Shaping a nanobody against Vanessa tameamea acylphosphatase

A site built around a beta strand poses a mixed chemical problem: backbone groups need hydrogen-bond partners, nonpolar side chains favor burial, and charged ones resist losing their water. The acylphosphatase of Vanessa tameamea presents all three to the nanobody considered here. Every structure and binding outcome below is computed, and nothing has been measured.

Target sequence: MLLLLTTINGSFKTYCSTATATMALRNIDFEAYGRVQGVFFRKYIKQQADMLQLKGWCRNTSRGTVEGQMQGPSYNLEKMSNCLVNPANPRVLIEKVEFKNDKHITEYTFSNFDIRRDD

Starting nanobody: QVQLVESGGGLVQAGGSLRLSCAASGLSGGLSVMGWFRQAPGKEREFVAAISRQGITQYADSVKGRFTISRDNSKNTQYLQMNSLKPEDTAVYYCAALLIHGAGDYILEYYWGQGTQVTVSS

Here is the predicted structure of the unmutated complex.
């Protein structure tokens, strides 16, 4: 299931301060809150990240959240951000997703997108 | 502080119609997507419909063609017109808003109303 995050994409892009080209590589850290553990959310995240050719990782936390890091072209990261707040899995209930360390990078620092061991 | 208040739920016979309303307060500046989710007893909450501030809409396949979402930005109110209702539409309907918060680091956050019961009898 997908909400129309694209209807706020322009403002979302401006809000994220992505002033350079949309093909520029970025790094974004994230943490998702809600009913996100024990519902196959990390599997969903990896599947979407692989389809969008994003690199990074995600894991369960002792806080009851799912955290991770994702790297790729700006427009694919925007699509992934929508997947995080609007997962297709009905067992997942998102309350909020925090995004931090949104930075331009010159090269990937991960080769894949992996599910990591719990923190 | 964002607050969402639903109204318009009730009991209706199959094939009937209802119109839900959701009044929002605290939607200061920034972007929002407003919409409806529903939850039947013993089932997961499911997406029903959404509308952007610009009027772009999206519907769940199960309601497409029967339900229409609209939005009056001057009143900070959204509406769900539900036609050709079926017993399967019986649920608590929740108004929802997805907002962006923050400067620099940022948060995408859902806000929810209290829910309004819709019951469709055969």
């Amino acid at each position: 299931m997908l909400l129309l995050l694209t209807t706020i994409n322009g403002s979302f892009k401006t809000y994220c301060s992505t002033a350079t080209a949309t093909m520029a590589l970025r790094n974004i850290d994230f943490e998702a809150y809600g009913r996100v553990q024990g519902v196959f959310f990390r599997k969903y995240i990896k599947q979407q990240a692989d389809m969008l050719q994003l690199k990074g990782w995600c894991r369960n936390t002792s806080r009851g959240t799912v955290e991770g890091q994702m790297q790729g072209p700006s427009y694919n990261l925007e699509k992934m951000s929508n997947c995080l707040v609007n997962p297709a899995n009905p067992r997942v209930l998102i309350e909020k997703v925090e995004f931090k360390n949104d930075k331009h990078i010159t090269e990937y620092t991960f080769s894949n997108f992996d599910i990591r061991r719990d923190d | 502080q964002v607050q969402l208040v639903e109204s318009g739920g009730g009991l209706v016979q199959a094939g009937g119609s209802l119109r839900l309303s959701c009044a929002a307060s605290g939607l200061s500046g920034g972007l929002s997507v407003m919409g409806w989710f529903r939850q039947a007893p013993g089932k997961e909450r499911e997406f029903v419909a959404a509308i952007s501030r610009q009027g772009i809409t999206q519907y769940a396949d199960s309601v497409k063609g029967r339900f229409t979402i609209s939005r009056d930005n001057s009143k900070n109110t959204q509406y769900l017109q539900m036609n050709s209702l079926k017993p399967e539409d019986t649920a608590v309907y929740y108004c929802a808003a997805l907002l962006i918060h923050g400067a620099g680091d940022y948060i995408l956050e859902y806000y929810w109303g209290q829910g309004t019961q819709v019951t469709v009898s055969s």

Numbering runs sequentially along each chain, not by an antibody scheme. In the starting model, CDR3 residues Tyr106, Leu108 and Tyr110 pair their backbones with target Phe99, Val97 and Glu95, while CDR2 lies against the target's N-terminal segment. Each step mutates the incumbent, the best nanobody so far.

The first step, Tyr106 to Ile in CDR3, is predicted to be strongly deleterious. The tyrosine rests against target Tyr15 and Phe99, whereas the variant cannot be placed reliably. A smaller, branched side chain may fit these aromatic neighbors poorly in this pose. The starting design stays.

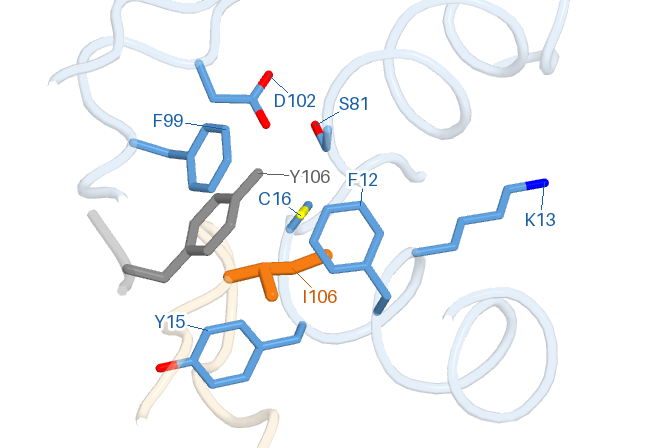
Tyr106 to Ile overlaid on the earlier pose, with the old side chain gray, the new one orange and target residues, including Tyr15 and Phe99, blue. The close-ups each come from a single predicted structure, whose polar contacts are dashed; only those that persist from model to model count as bonds in the text.

Val33 to Gln in CDR1, together with Gln58 to Arg in CDR2, is predicted to be strongly beneficial. Val33 only grazes the target's N-terminal segment, and Gln58 contacts target Leu3 and Leu4. After mutation the pose shifts, and both new side chains hydrogen-bond to target Asn86. Binder Tyr110 gains contact with target Ile94, while the framework lets go of target Met1 and Pro90. Satisfying the asparagine's amide plausibly helps, though neither mutation can take sole credit. This variant becomes the incumbent.

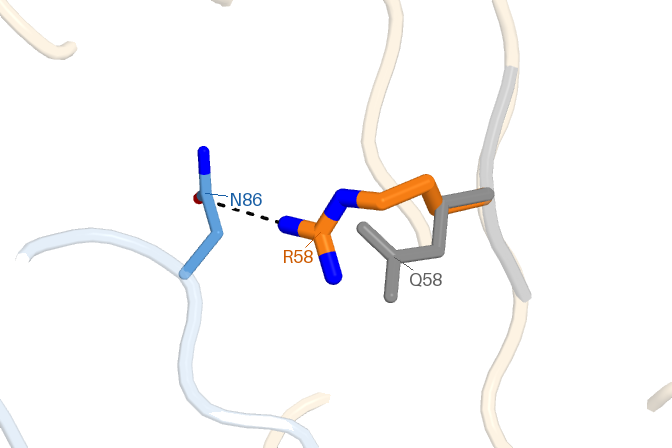
Gln58 to Arg beside target Asn86, with the old binder overlaid on the new pose.

Changing Asp105 to Gly in CDR3 is predicted to be strongly deleterious. The aspartate lies against target Lys100 and hydrogen-bonds to the backbone of target Asn101. With glycine no dependable pose emerges, perhaps because the loop loses an anchor and gains flexibility.

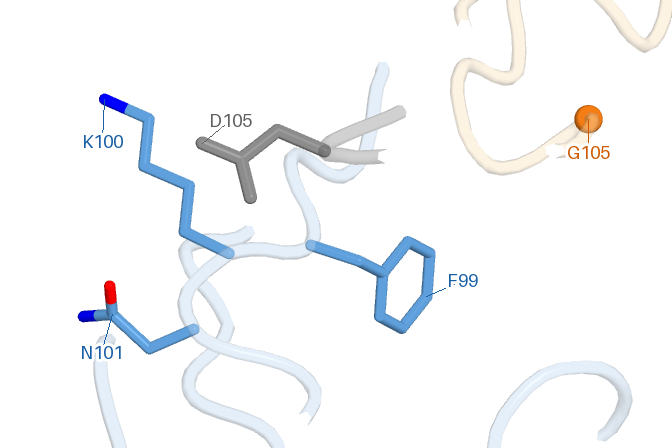
Asp105 to Gly overlaid on the earlier pose, near target Phe99, Lys100 and Asn101.

Arg53 to Val in CDR2 is predicted to be beneficial. Neither residue touches the target consistently at this stage, so the contacts do not explain the gain. Val53 is carried forward.

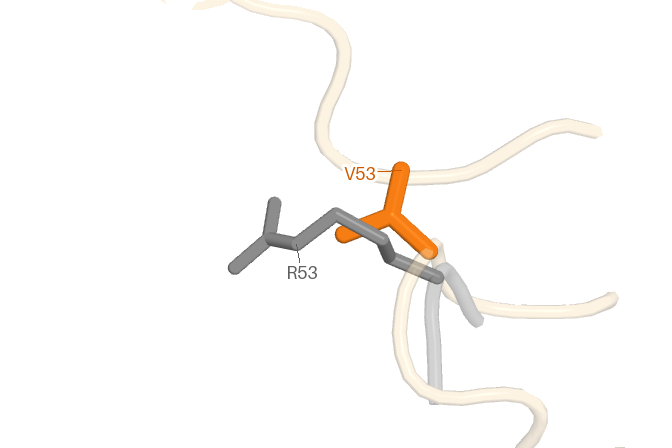
Arg53 to Val, with no target residue close enough to draw.

Pairing Tyr106 to Ile with Glu109 to Arg, both in CDR3, is predicted to be strongly deleterious. In the incumbent, these positions touch target Phe99 and Lys96 respectively; the variant has no trustworthy placement. Losing the ring and putting a positive charge beside a lysine could each contribute, but their effects are not separated here.

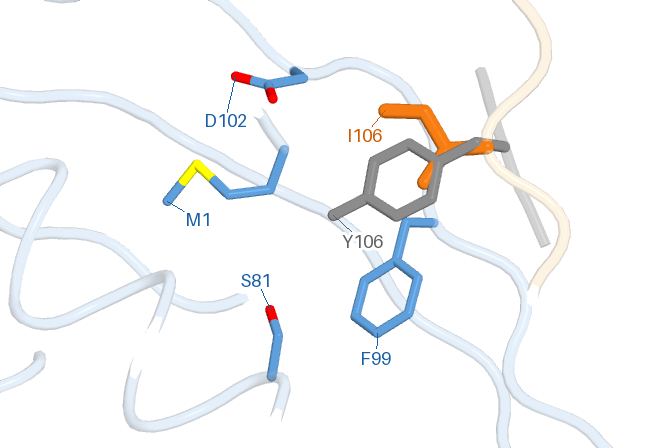
Tyr106 to Ile overlaid on the earlier pose, near target Met1, Ser81, Phe99 and Asp102.

For Gly30 to Glu in CDR1 with Glu109 to Arg, the predicted effect is neutral. The pose shifts, and position 30, previously without a lasting contact, brushes target Leu5. Arg109 still lies against target Lys96 despite their like charges, so that pairing can be tolerated. The incumbent stands.

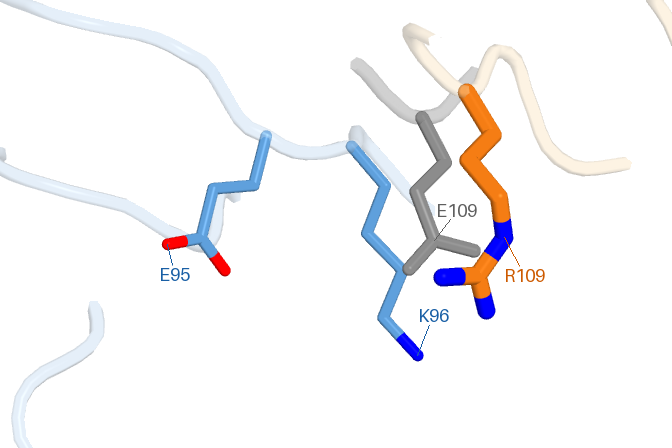
Glu109 to Arg beside target Glu95 and Lys96.

Gln33 to Gly in CDR1 is predicted to be strongly deleterious. The glutamine's hydrogen bond to target Asn86 disappears, the pose moves, and binder Arg58 loses its own bond to that residue. This suggests that Gln33 holds an arrangement in which both side chains can reach the asparagine.

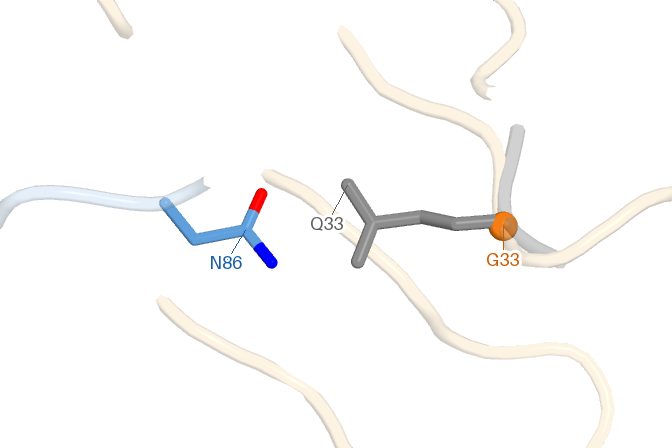
Gln33 to Gly beside target Asn86.

The step from Ile107 to Thr in CDR3 is predicted to be neutral. Isoleucine spans target Lys96 and Glu98, while threonine keeps only the lysine contact. Both are beta-branched residues that suit strands, which may explain the tolerance. The mutation is not kept.

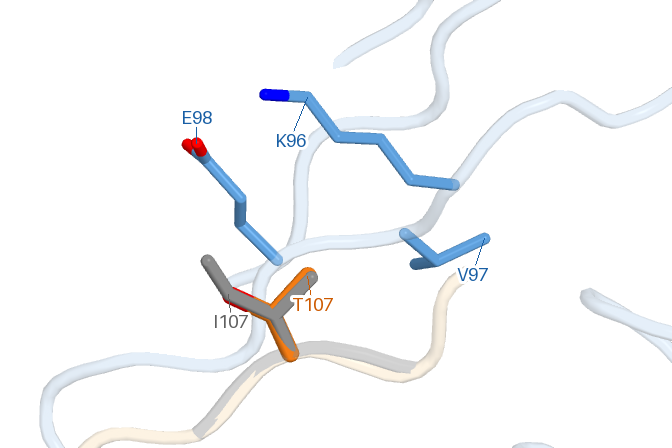
Ile107 to Thr beside target Lys96, Val97 and Glu98.

Combining Ile107 to Thr with Glu109 to Arg is predicted to be strongly deleterious. Both original residues lean on target Lys96, and the double mutant cannot be positioned with confidence. Since threonine alone is neutral, altering both of the lysine's neighbors may remove support that one could otherwise supply.

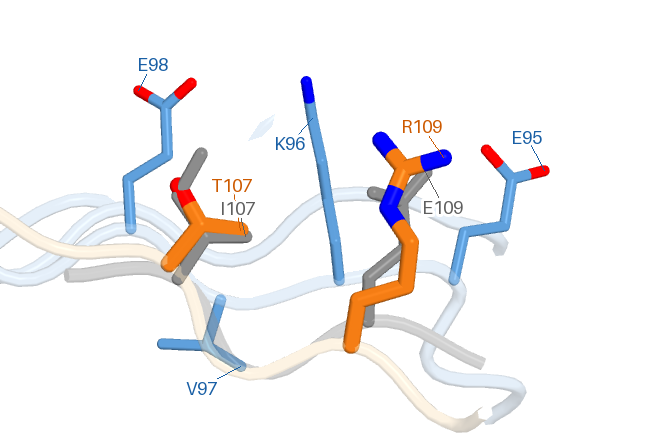
Ile107 to Thr and Glu109 to Arg along target Glu95 through Glu98.

Asp105 to Gly, now in the background containing Val53, is predicted to be deleterious. Glycine keeps neither contact with target Lys100 and Asn101, and binder Trp112 also parts from target Leu93. A loss in both backgrounds supports the idea that the aspartate anchors CDR3.

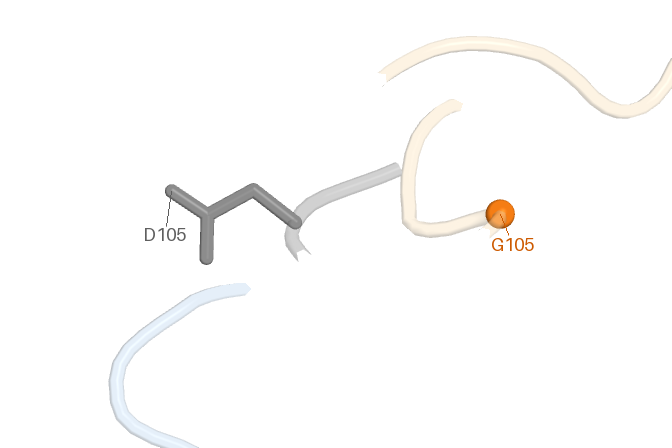
Asp105 to Gly with the old binder overlaid on the new pose and no target residue close enough to draw.

For Tyr110 to Asp in CDR3, the prediction is strongly deleterious. Besides pairing with the target strand, the tyrosine touches target Ile94 and hydrogen-bonds to target Asn86 and the Val85 backbone. The variant's pose is unresolved. Aspartate is probably too short to bridge these partners, and its charge would be costly to bury.

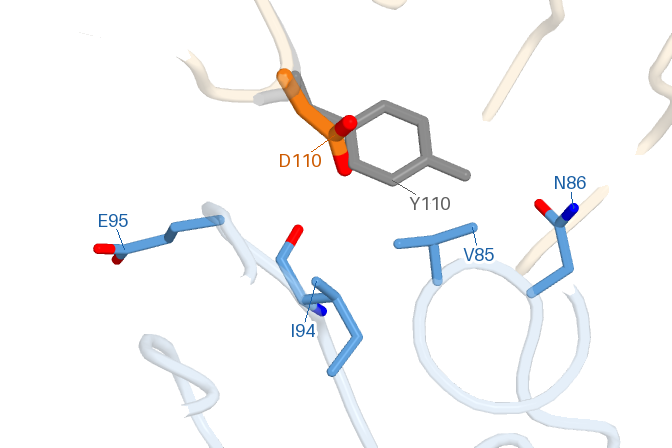
Tyr110 to Asp overlaid on the earlier pose, near target Val85, Asn86, Ile94 and Glu95.

Tyr106 to Trp is predicted to be deleterious. Tryptophan preserves both the backbone bond and the packing with target Phe99, but the pose shifts. The larger ring may demand an awkward adjustment, although the contacts themselves show no clear cause.

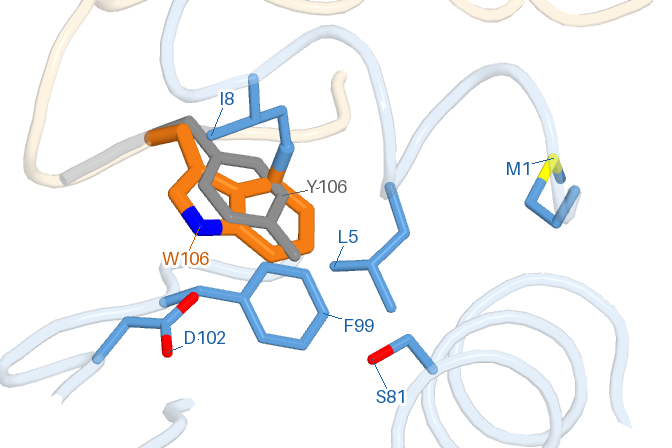
Tyr106 to Trp among target residues including Leu5, Ile8, Ser81 and Phe99.

Mutating Leu98 to Lys in CDR3 is predicted to be strongly deleterious. Leucine makes a nonpolar contact with target Val85, and the lysine variant finds no reliable pose. The likely cost is drawing a charged amine out of water onto a hydrophobic patch.

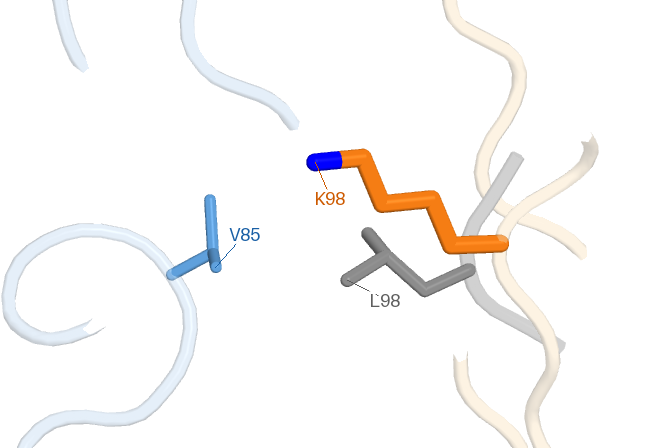
Leu98 to Lys overlaid on the earlier pose, beside target Val85.

Together, Tyr106 to Ser and Tyr110 to His are predicted to be strongly deleterious. The tyrosines cover target Phe99 and Ile94 at opposite ends of the paired strand, and without them the placement is uncertain. Shrinking both may leave too little packing, but the loss cannot be assigned to either alone.

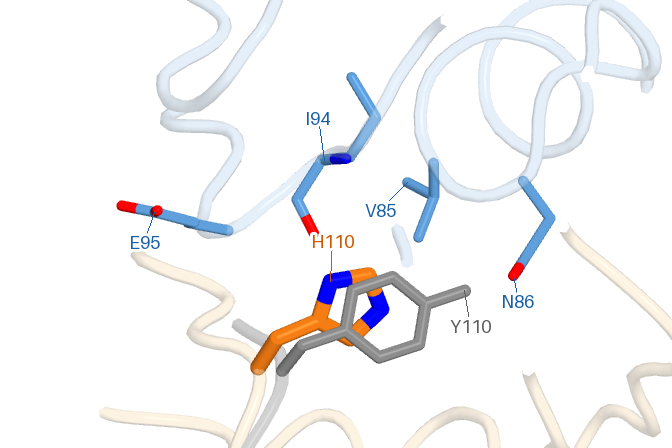
Tyr110 to His near target Val85, Asn86, Ile94 and Glu95.

Tyr106 to Ile with Ile107 to Thr is predicted to be neutral. Ile106 retains the backbone bond and packing with target Phe99, and Thr107 touches target Lys96 and Glu98, though binder Trp112 loses target Leu93. A ring at position 106 is thus dispensable in some contexts; the contacts do not reveal why this is one. The incumbent is unchanged.

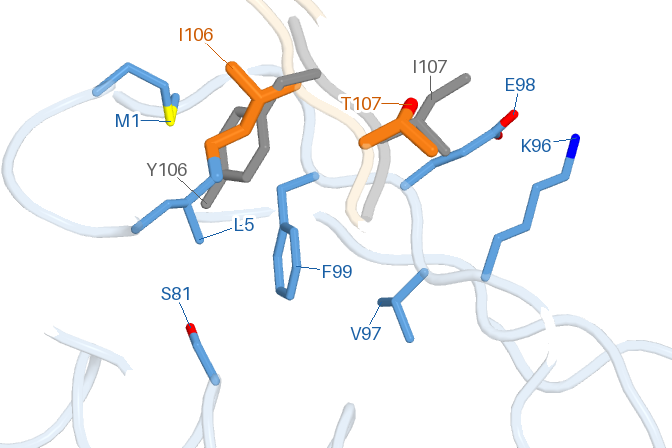
Tyr106 to Ile and Ile107 to Thr near target residues including Lys96, Glu98 and Phe99.

Ser32 to Leu in CDR1, with Glu109 to Arg, is predicted to be beneficial. Where serine has no persistent contact, leucine reaches target Ser11. Arg109 keeps the contact with target Lys96, now with like charges close together. The added packing is a plausible source of the gain, but leucine is not tested alone. Both mutations enter the incumbent.

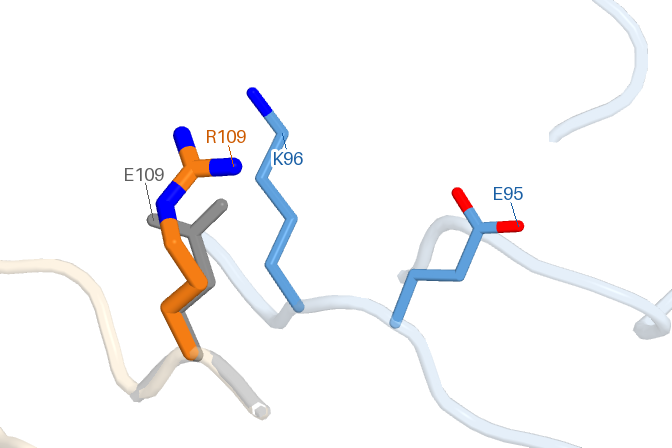
Glu109 to Arg next to target Glu95 and Lys96.

This design is the best overall, and its mutations together are predicted to be strongly beneficial relative to the start: Ser32 to Leu, Val33 to Gln, Arg53 to Val, Gln58 to Arg and Glu109 to Arg. Its interface is modelled with confidence, and binder Val53 now touches target Gly10.

Final nanobody: QVQLVESGGGLVQAGGSLRLSCAASGLSGGLLQMGWFRQAPGKEREFVAAISVQGITRYADSVKGRFTISRDNSKNTQYLQMNSLKPEDTAVYYCAALLIHGAGDYILRYYWGQGTQVTVSS

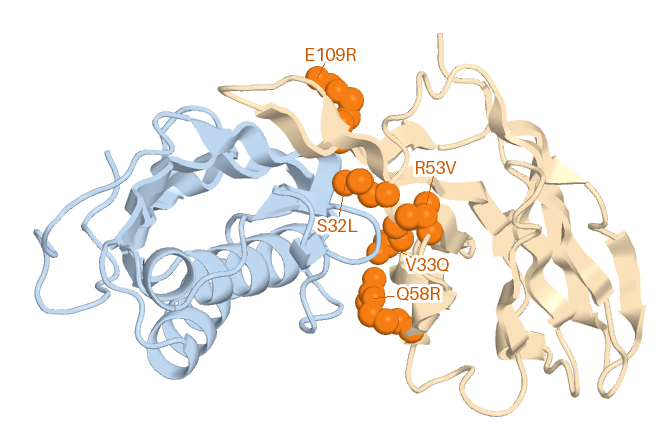
The final complex, with the target pale blue, the binder pale orange and side chains that differ from the start as orange spheres.

The predictions favor a binder whose CDR3 pairs with the target strand from Glu95 to Phe99. Along that loop they favor aspartate at 105 beside target Lys100 and Asn101, nonpolar leucines at 98 and 108 over target Val85, and tyrosine at 110 bridging target Ile94 and Asn86. Long hydrogen-bonding side chains, Gln33 and Arg58, converge on that same asparagine. Framework Glu44 forms a salt bridge with target Arg35 in both the starting and final models, although it, like Leu108, is never varied.

Tyrosine is the most dependable choice at binder position 106. Isoleucine there, threonine at 107 and arginine at 109 are each tolerated only in some combinations, so they need to be judged together. The models argue against glycine at 33 or 105, a bulkier ring at 106, and charged replacements at 98 or 110 beside the target's nonpolar patch.